User: The target is a bacterial methylmalonyl-CoA epimerase: MNLTLHHIGVLVKSIPESAAFYLQMGYELRSQIIHDPTQTAYVQFLKLPTDRSYLELISPDRPDGRLNNALQKGGGLNHVCYSTNDIDGCSAWLRDTGFFLIAEPVAAVAFDGRRVAWFRGRDRLLVELVEAGSEGAL
The starting binder is a nanobody: QVQLVESGGGLVQPGGSLRLSCAASRSVSDFYYMGWYRQAPGKERESVASHTSSGITNYADSVKGRFTISRDNAKNTVYLQMNSLKPEDTAVYYCTTLGSEQEGLSWGQGTQVTVSS
Where do they meet?

Expert: The site covers a target helix bearing P16, E17, A19, A20, F21, L23 and Q24, loop residues S14, L29, S31, Q32 and I33, and Q44 on a strand. Numbering is sequential along each chain, without an antibody scheme. All structures and binding effects here are computed, and only experiments could confirm them.

In the binder's CDR1, Y32 rests on target P16 and E17, and Y33 on A20 and L23. CDR2 gathers around target Q24, with hydrogen bonds from S50 and I56. In CDR3, Q102 meets target I33 and L105 meets L23.

User: What happens with binder replacements T57→G in CDR2 and G104→Y in CDR3?

Expert: The pair is predicted to impair binding severely. T57 only grazes target Q24, as G104 does L29, yet the variant has no reliable docked arrangement. Glycine permits backbone shapes that tyrosine disfavors, so moving it between loops may disturb either one.

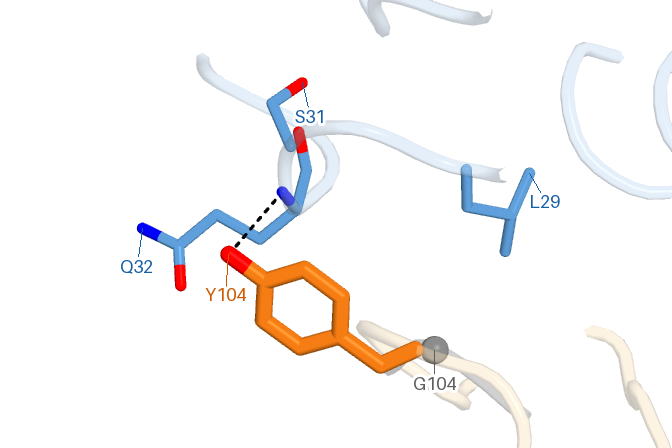
G104→Y near target L29, S31 and Q32, with the old side chain gray, the new one orange and target residues blue. Only one of the repeated predictions is pictured each time, with dashes for its possible hydrogen bonds; the text follows the consensus of the predictions, so the two can differ.

User: And Y33→F with M34→V, both in CDR1?

Expert: These are predicted to improve binding, and the variant becomes the running best. F33 keeps the tyrosine's contacts with target A20 and L23 and adds Q24, while position 34 has no lasting target contact either way. A ring without a hydroxyl may suit this nonpolar patch, though valine could contribute indirectly.

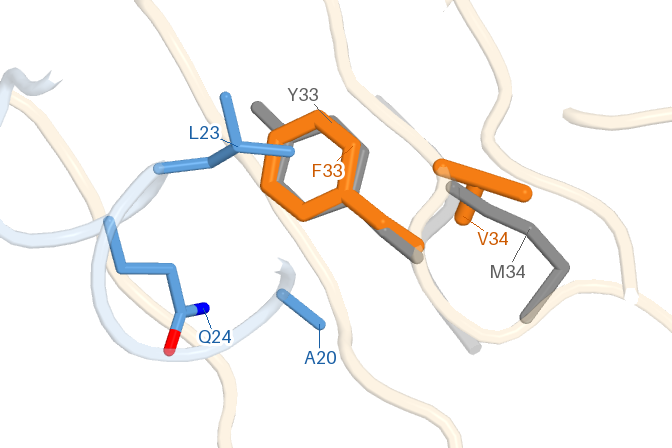
Y33→F and M34→V with target A20, L23 and Q24.

User: What does T52→I do in CDR2?

Expert: It is predicted to destabilize the complex and is not kept. Isoleucine retains threonine's packing on target A20 and Q24 and reaches F21, but binder F33 loses touch with Q24. That trade may matter, although the contacts do not clearly explain the result.

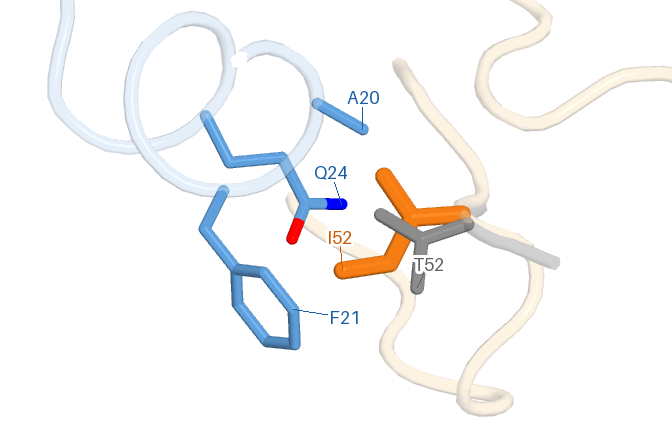
T52→I with target A20, F21 and Q24.

User: What about I56→H in the same loop?

Expert: Predicted binding is essentially unchanged, so the running best stands. Histidine keeps the backbone hydrogen bond to target Q24, and binder S50 gains a backbone hydrogen bond to that residue too. Position 56 seems to accept either a branched hydrocarbon or a polar ring.

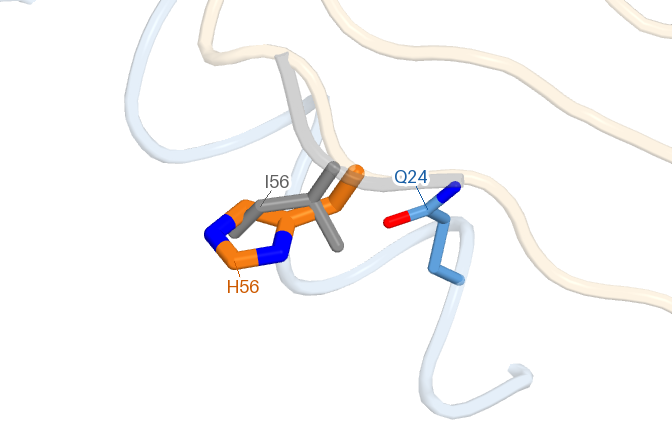
I56→H with target Q24.

User: How do S53→G in CDR2 and L98→F in CDR3 fare?

Expert: They are predicted to impair binding greatly, leaving no trustworthy placement on the target. S53 has no steady contact, whereas L98 lightly brushes target P16, A19, A20, L23 and L29. A rigid ring might crowd that enclosed spot, or glycine might loosen CDR2.

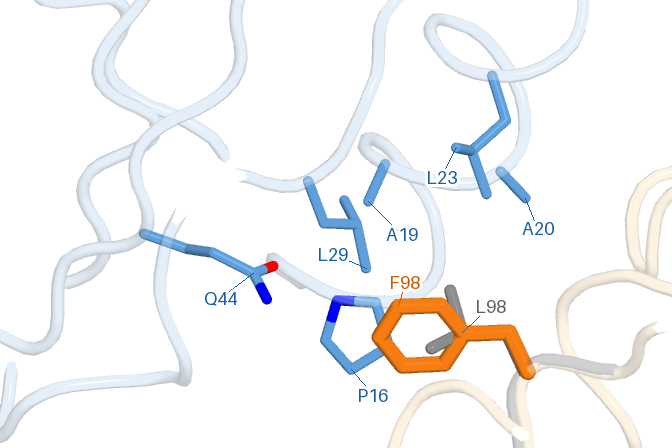
L98→F, laid onto the earlier design's pose, with target P16, A19, A20, L23, L29 and Q44.

User: What follows from S50→G and I56→M in CDR2?

Expert: The complex is predicted to be strongly destabilized. Both original residues hydrogen-bond to target Q24, and the variant cannot be docked with confidence. Since position 56 tolerates histidine, losing the serine hydroxyl is a plausible cause, but methionine is not examined alone.

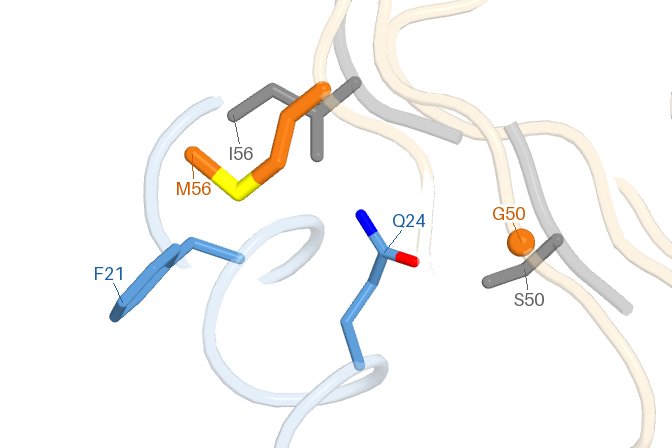
S50→G and I56→M with target F21 and Q24.

User: Suppose CDR3 takes L98→W and L105→N.

Expert: That is predicted to impair binding sharply. L98 lies close to the target helix and L105 packs against target L23, but afterwards the binder's position is uncertain. Tryptophan may be too bulky, and polar asparagine is a poor substitute for leucine on a greasy surface.

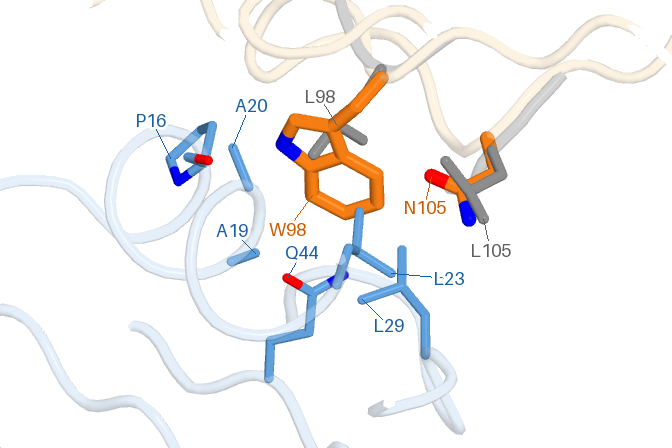
L98→W and L105→N, laid onto the earlier design's pose, with target P16, A19, A20, L23, L29 and Q44.

User: And Y32→I in CDR1 with L105→Y in CDR3?

Expert: Together they are predicted to destabilize the complex greatly, and no dependable binding geometry emerges. The variant removes the ring covering target P16 and E17 and puts a larger residue against L23. Either change in shape could spoil the fit.

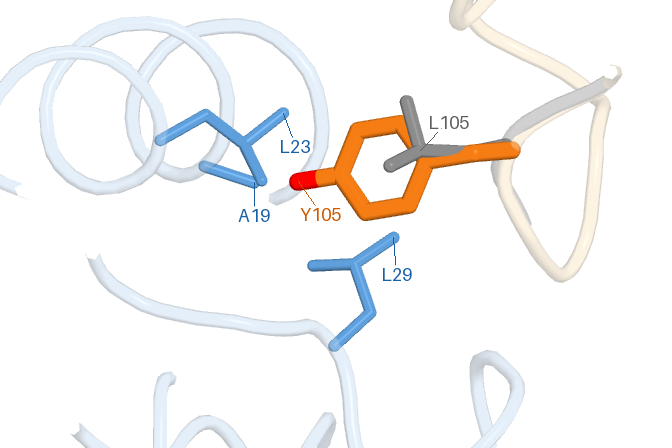
L105→Y, laid onto the earlier design's pose, with target A19, L23 and L29.

User: What about Y32→Q and F33→Y in CDR1?

Expert: Binding is predicted to be badly impaired, with no convincing docking. The original rings cover target P16, E17, A20, L23 and Q24. The starting design docks with Y33, which casts suspicion on glutamine, a side chain with no ring to lay against proline, though the pair does not isolate it.

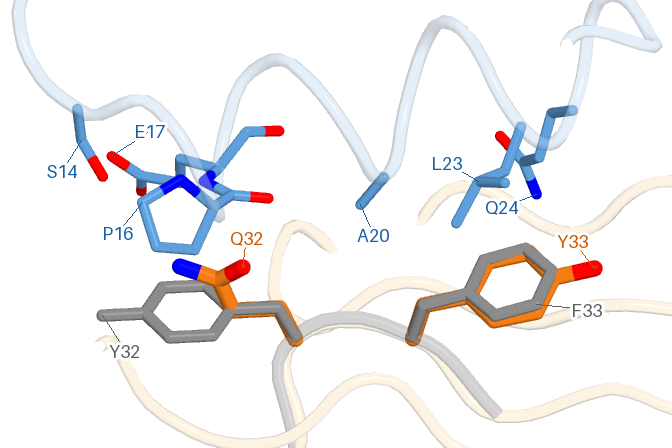
Y32→Q and F33→Y, laid onto the earlier design's pose, with target S14, P16, E17, A20, L23 and Q24.

User: What does F33→W do by itself?

Expert: This replacement is predicted to destabilize the complex severely. Phenylalanine sits against target A20, L23 and Q24, while the tryptophan variant finds no reliable position. The space beside the helix probably fits one ring but not two fused rings.

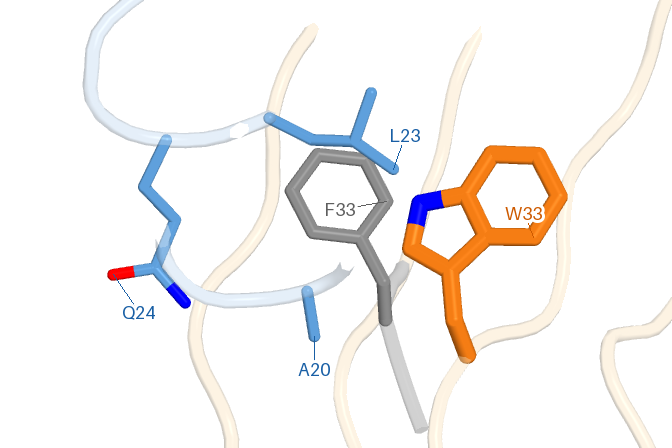
F33→W with target A20, L23 and Q24.

User: And E103→L in CDR3?

Expert: Leucine is predicted to stabilize the complex, making this the running best. Glutamate scarcely reaches target Q32. L103 packs against it, pairs backbone to backbone with target I33, and makes a backbone hydrogen bond to Q44. Leucine's side chain cannot hydrogen-bond, so it presumably helps by settling the loop where the main chain can.

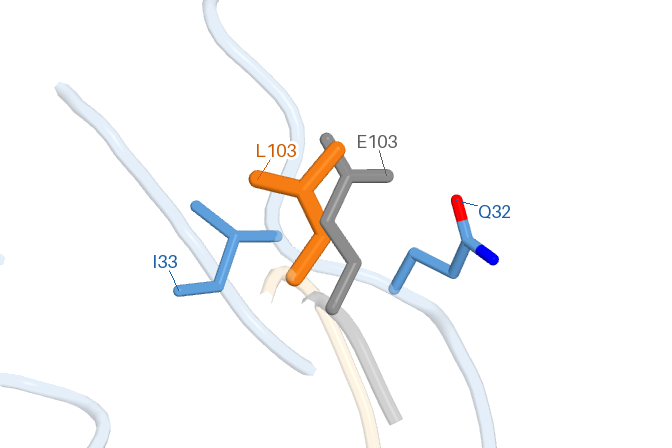
E103→L with target Q32 and I33.

User: What happens with F33→Y and L103→D?

Expert: The variant is predicted to impair binding and is set aside. Y33 covers target A20 and L23, just as F33 does in the running best. D103 keeps the Q32 packing and the Q44 bond but loses the backbone pairing with I33. With both glutamate and aspartate lacking that pairing, acids may suit position 103 poorly, though the added hydroxyl at 33 could share the cost.

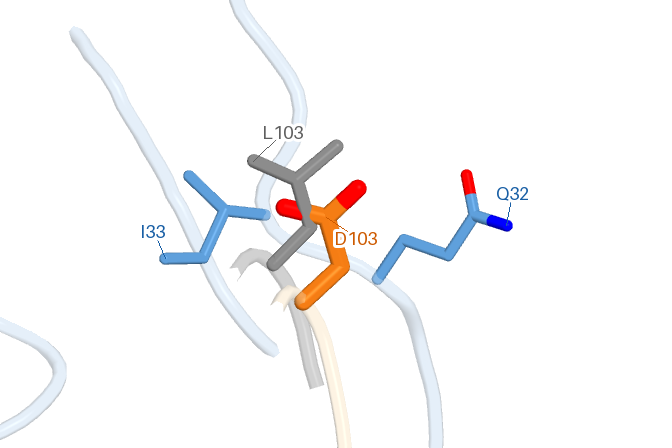
L103→D with target Q32 and I33.

User: What about T52→I and I56→H together?

Expert: This combination is predicted to improve binding and becomes the running best. I52 adds target F21 to the A20 and Q24 contacts, a natural match of nonpolar groups, and H56 preserves the backbone bond to Q24. Neither helps singly in the earlier predictions, and the contacts do not explain the difference. The two may cooperate, or depend on L103 now being present.

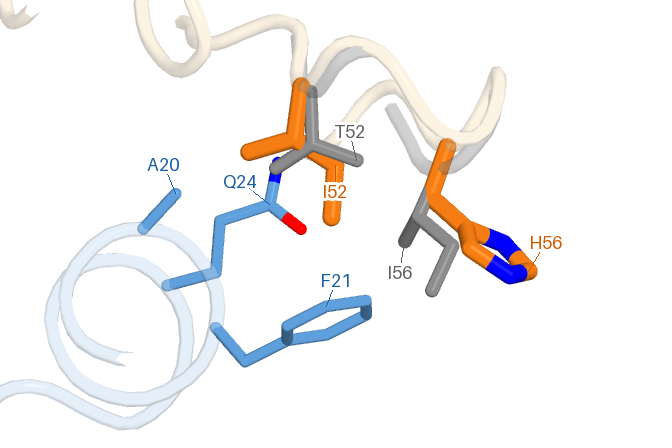
T52→I and I56→H with target A20, F21 and Q24.

User: How do Y32→R in CDR1 and S54→L in CDR2 fare?

Expert: They are predicted to destabilize the complex heavily. Y32 lies on target P16 and E17, and S54 now packs on F21. Arginine beside glutamate and leucine beside phenylalanine look compatible, yet no credible docking results. Losing the ring at 32 or crowding position 54 could be responsible.

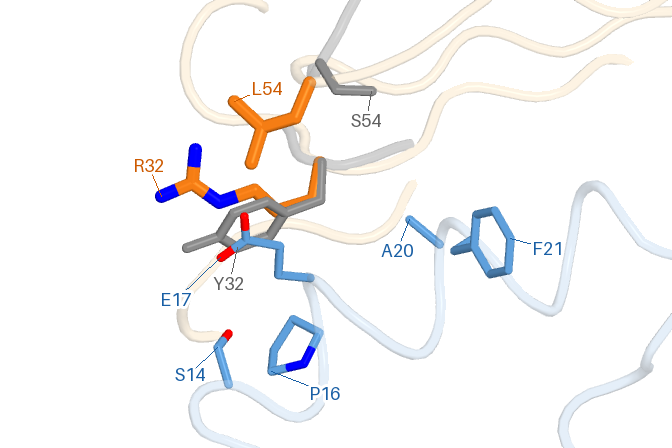
Y32→R and S54→L with target S14, P16, E17, A20 and F21.

User: And Y32→F with L103→F?

Expert: These are predicted to impair binding, so neither is carried forward. F32 still covers target P16 and E17, while F103 retains leucine's packing on Q32 and I33 and its hydrogen bonds to I33 and Q44. The unchanged contacts leave the decline unexplained.

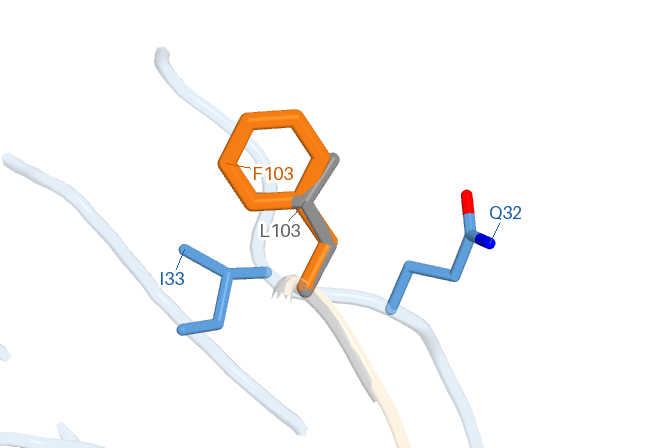
L103→F with target Q32 and I33.

User: What comes of T57→S in CDR2 and G99→Y in CDR3?

Expert: The pair is predicted to impair binding markedly. Serine skims target Q24 as threonine does, but tyrosine loses glycine's faint contact with P16 and gains no stable partner. The far larger change at 99 is the likelier cause, though it is not isolated here.

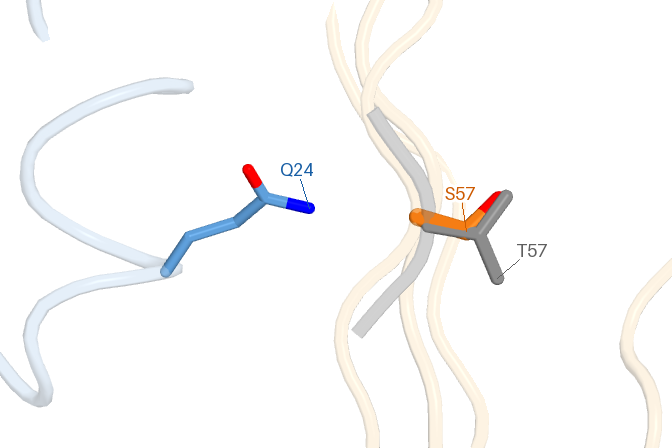
T57→S with target Q24.

User: What about G99→I alone?

Expert: It is predicted to destabilize the complex greatly. Isoleucine makes no steady target contact where glycine grazes P16, and binder L103 loses both its packing and its backbone pairing with target I33. Glycine probably permits a CDR3 shape that bulky residues disrupt, which would also fit the tyrosine variant.

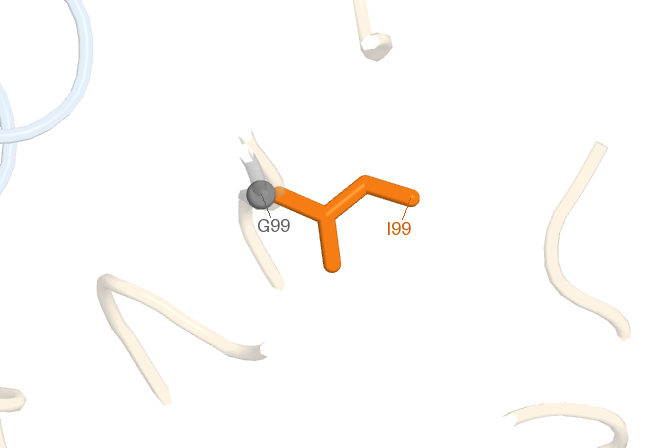
G99→I, with no target residue close enough to be drawn.

User: Which design is best overall?

Expert: The one carrying Y33→F, M34→V, T52→I, I56→H and E103→L. It is predicted to improve binding greatly over the start, although its modelled interface is only moderately confident.

Its sequence is: QVQLVESGGGLVQPGGSLRLSCAASRSVSDFYFVGWYRQAPGKERESVASHISSGHTNYADSVKGRFTISRDNAKNTVYLQMNSLKPEDTAVYYCTTLGSEQLGLSWGQGTQVTVSS

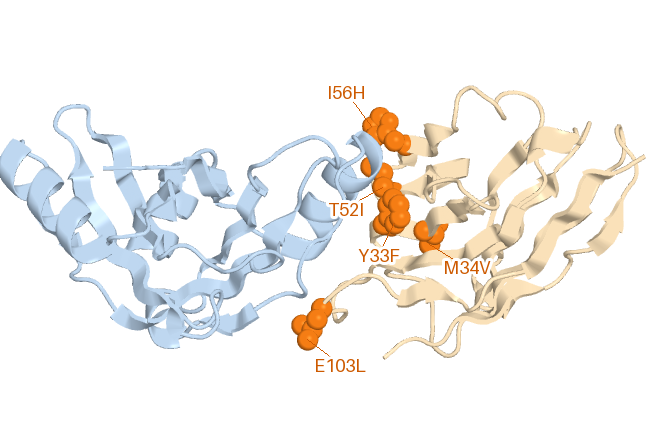
The whole final complex, with the target pale blue, the binder pale orange and side chains that differ from the start as orange spheres.

User: What does this target want from a binder?

Expert: The predictions favor closely fitting, mostly nonpolar cover for the target helix. That means binder Y32 over target P16 and E17, a single ring such as F33 on A20 and L23, L98 against P16, and L105 on L23 and L29. Around target Q24, they favor hydrogen bonds from binder S50 and position 56, with I52 reaching F21 beside a small S54. The support for I52 comes only alongside H56 and L103.

At target Q32, I33 and Q44, they favor binder L103, which combines packing with backbone hydrogen bonds, in a loop that keeps G99.

The clearest replacements to avoid are tryptophan at binder position 33 and isoleucine at 99. The predictions also discourage nonaromatic residues at 32, rings at 98, acids at 103, and replacing S50, G104 or L105, though most of that evidence comes from paired replacements whose effects cannot be separated.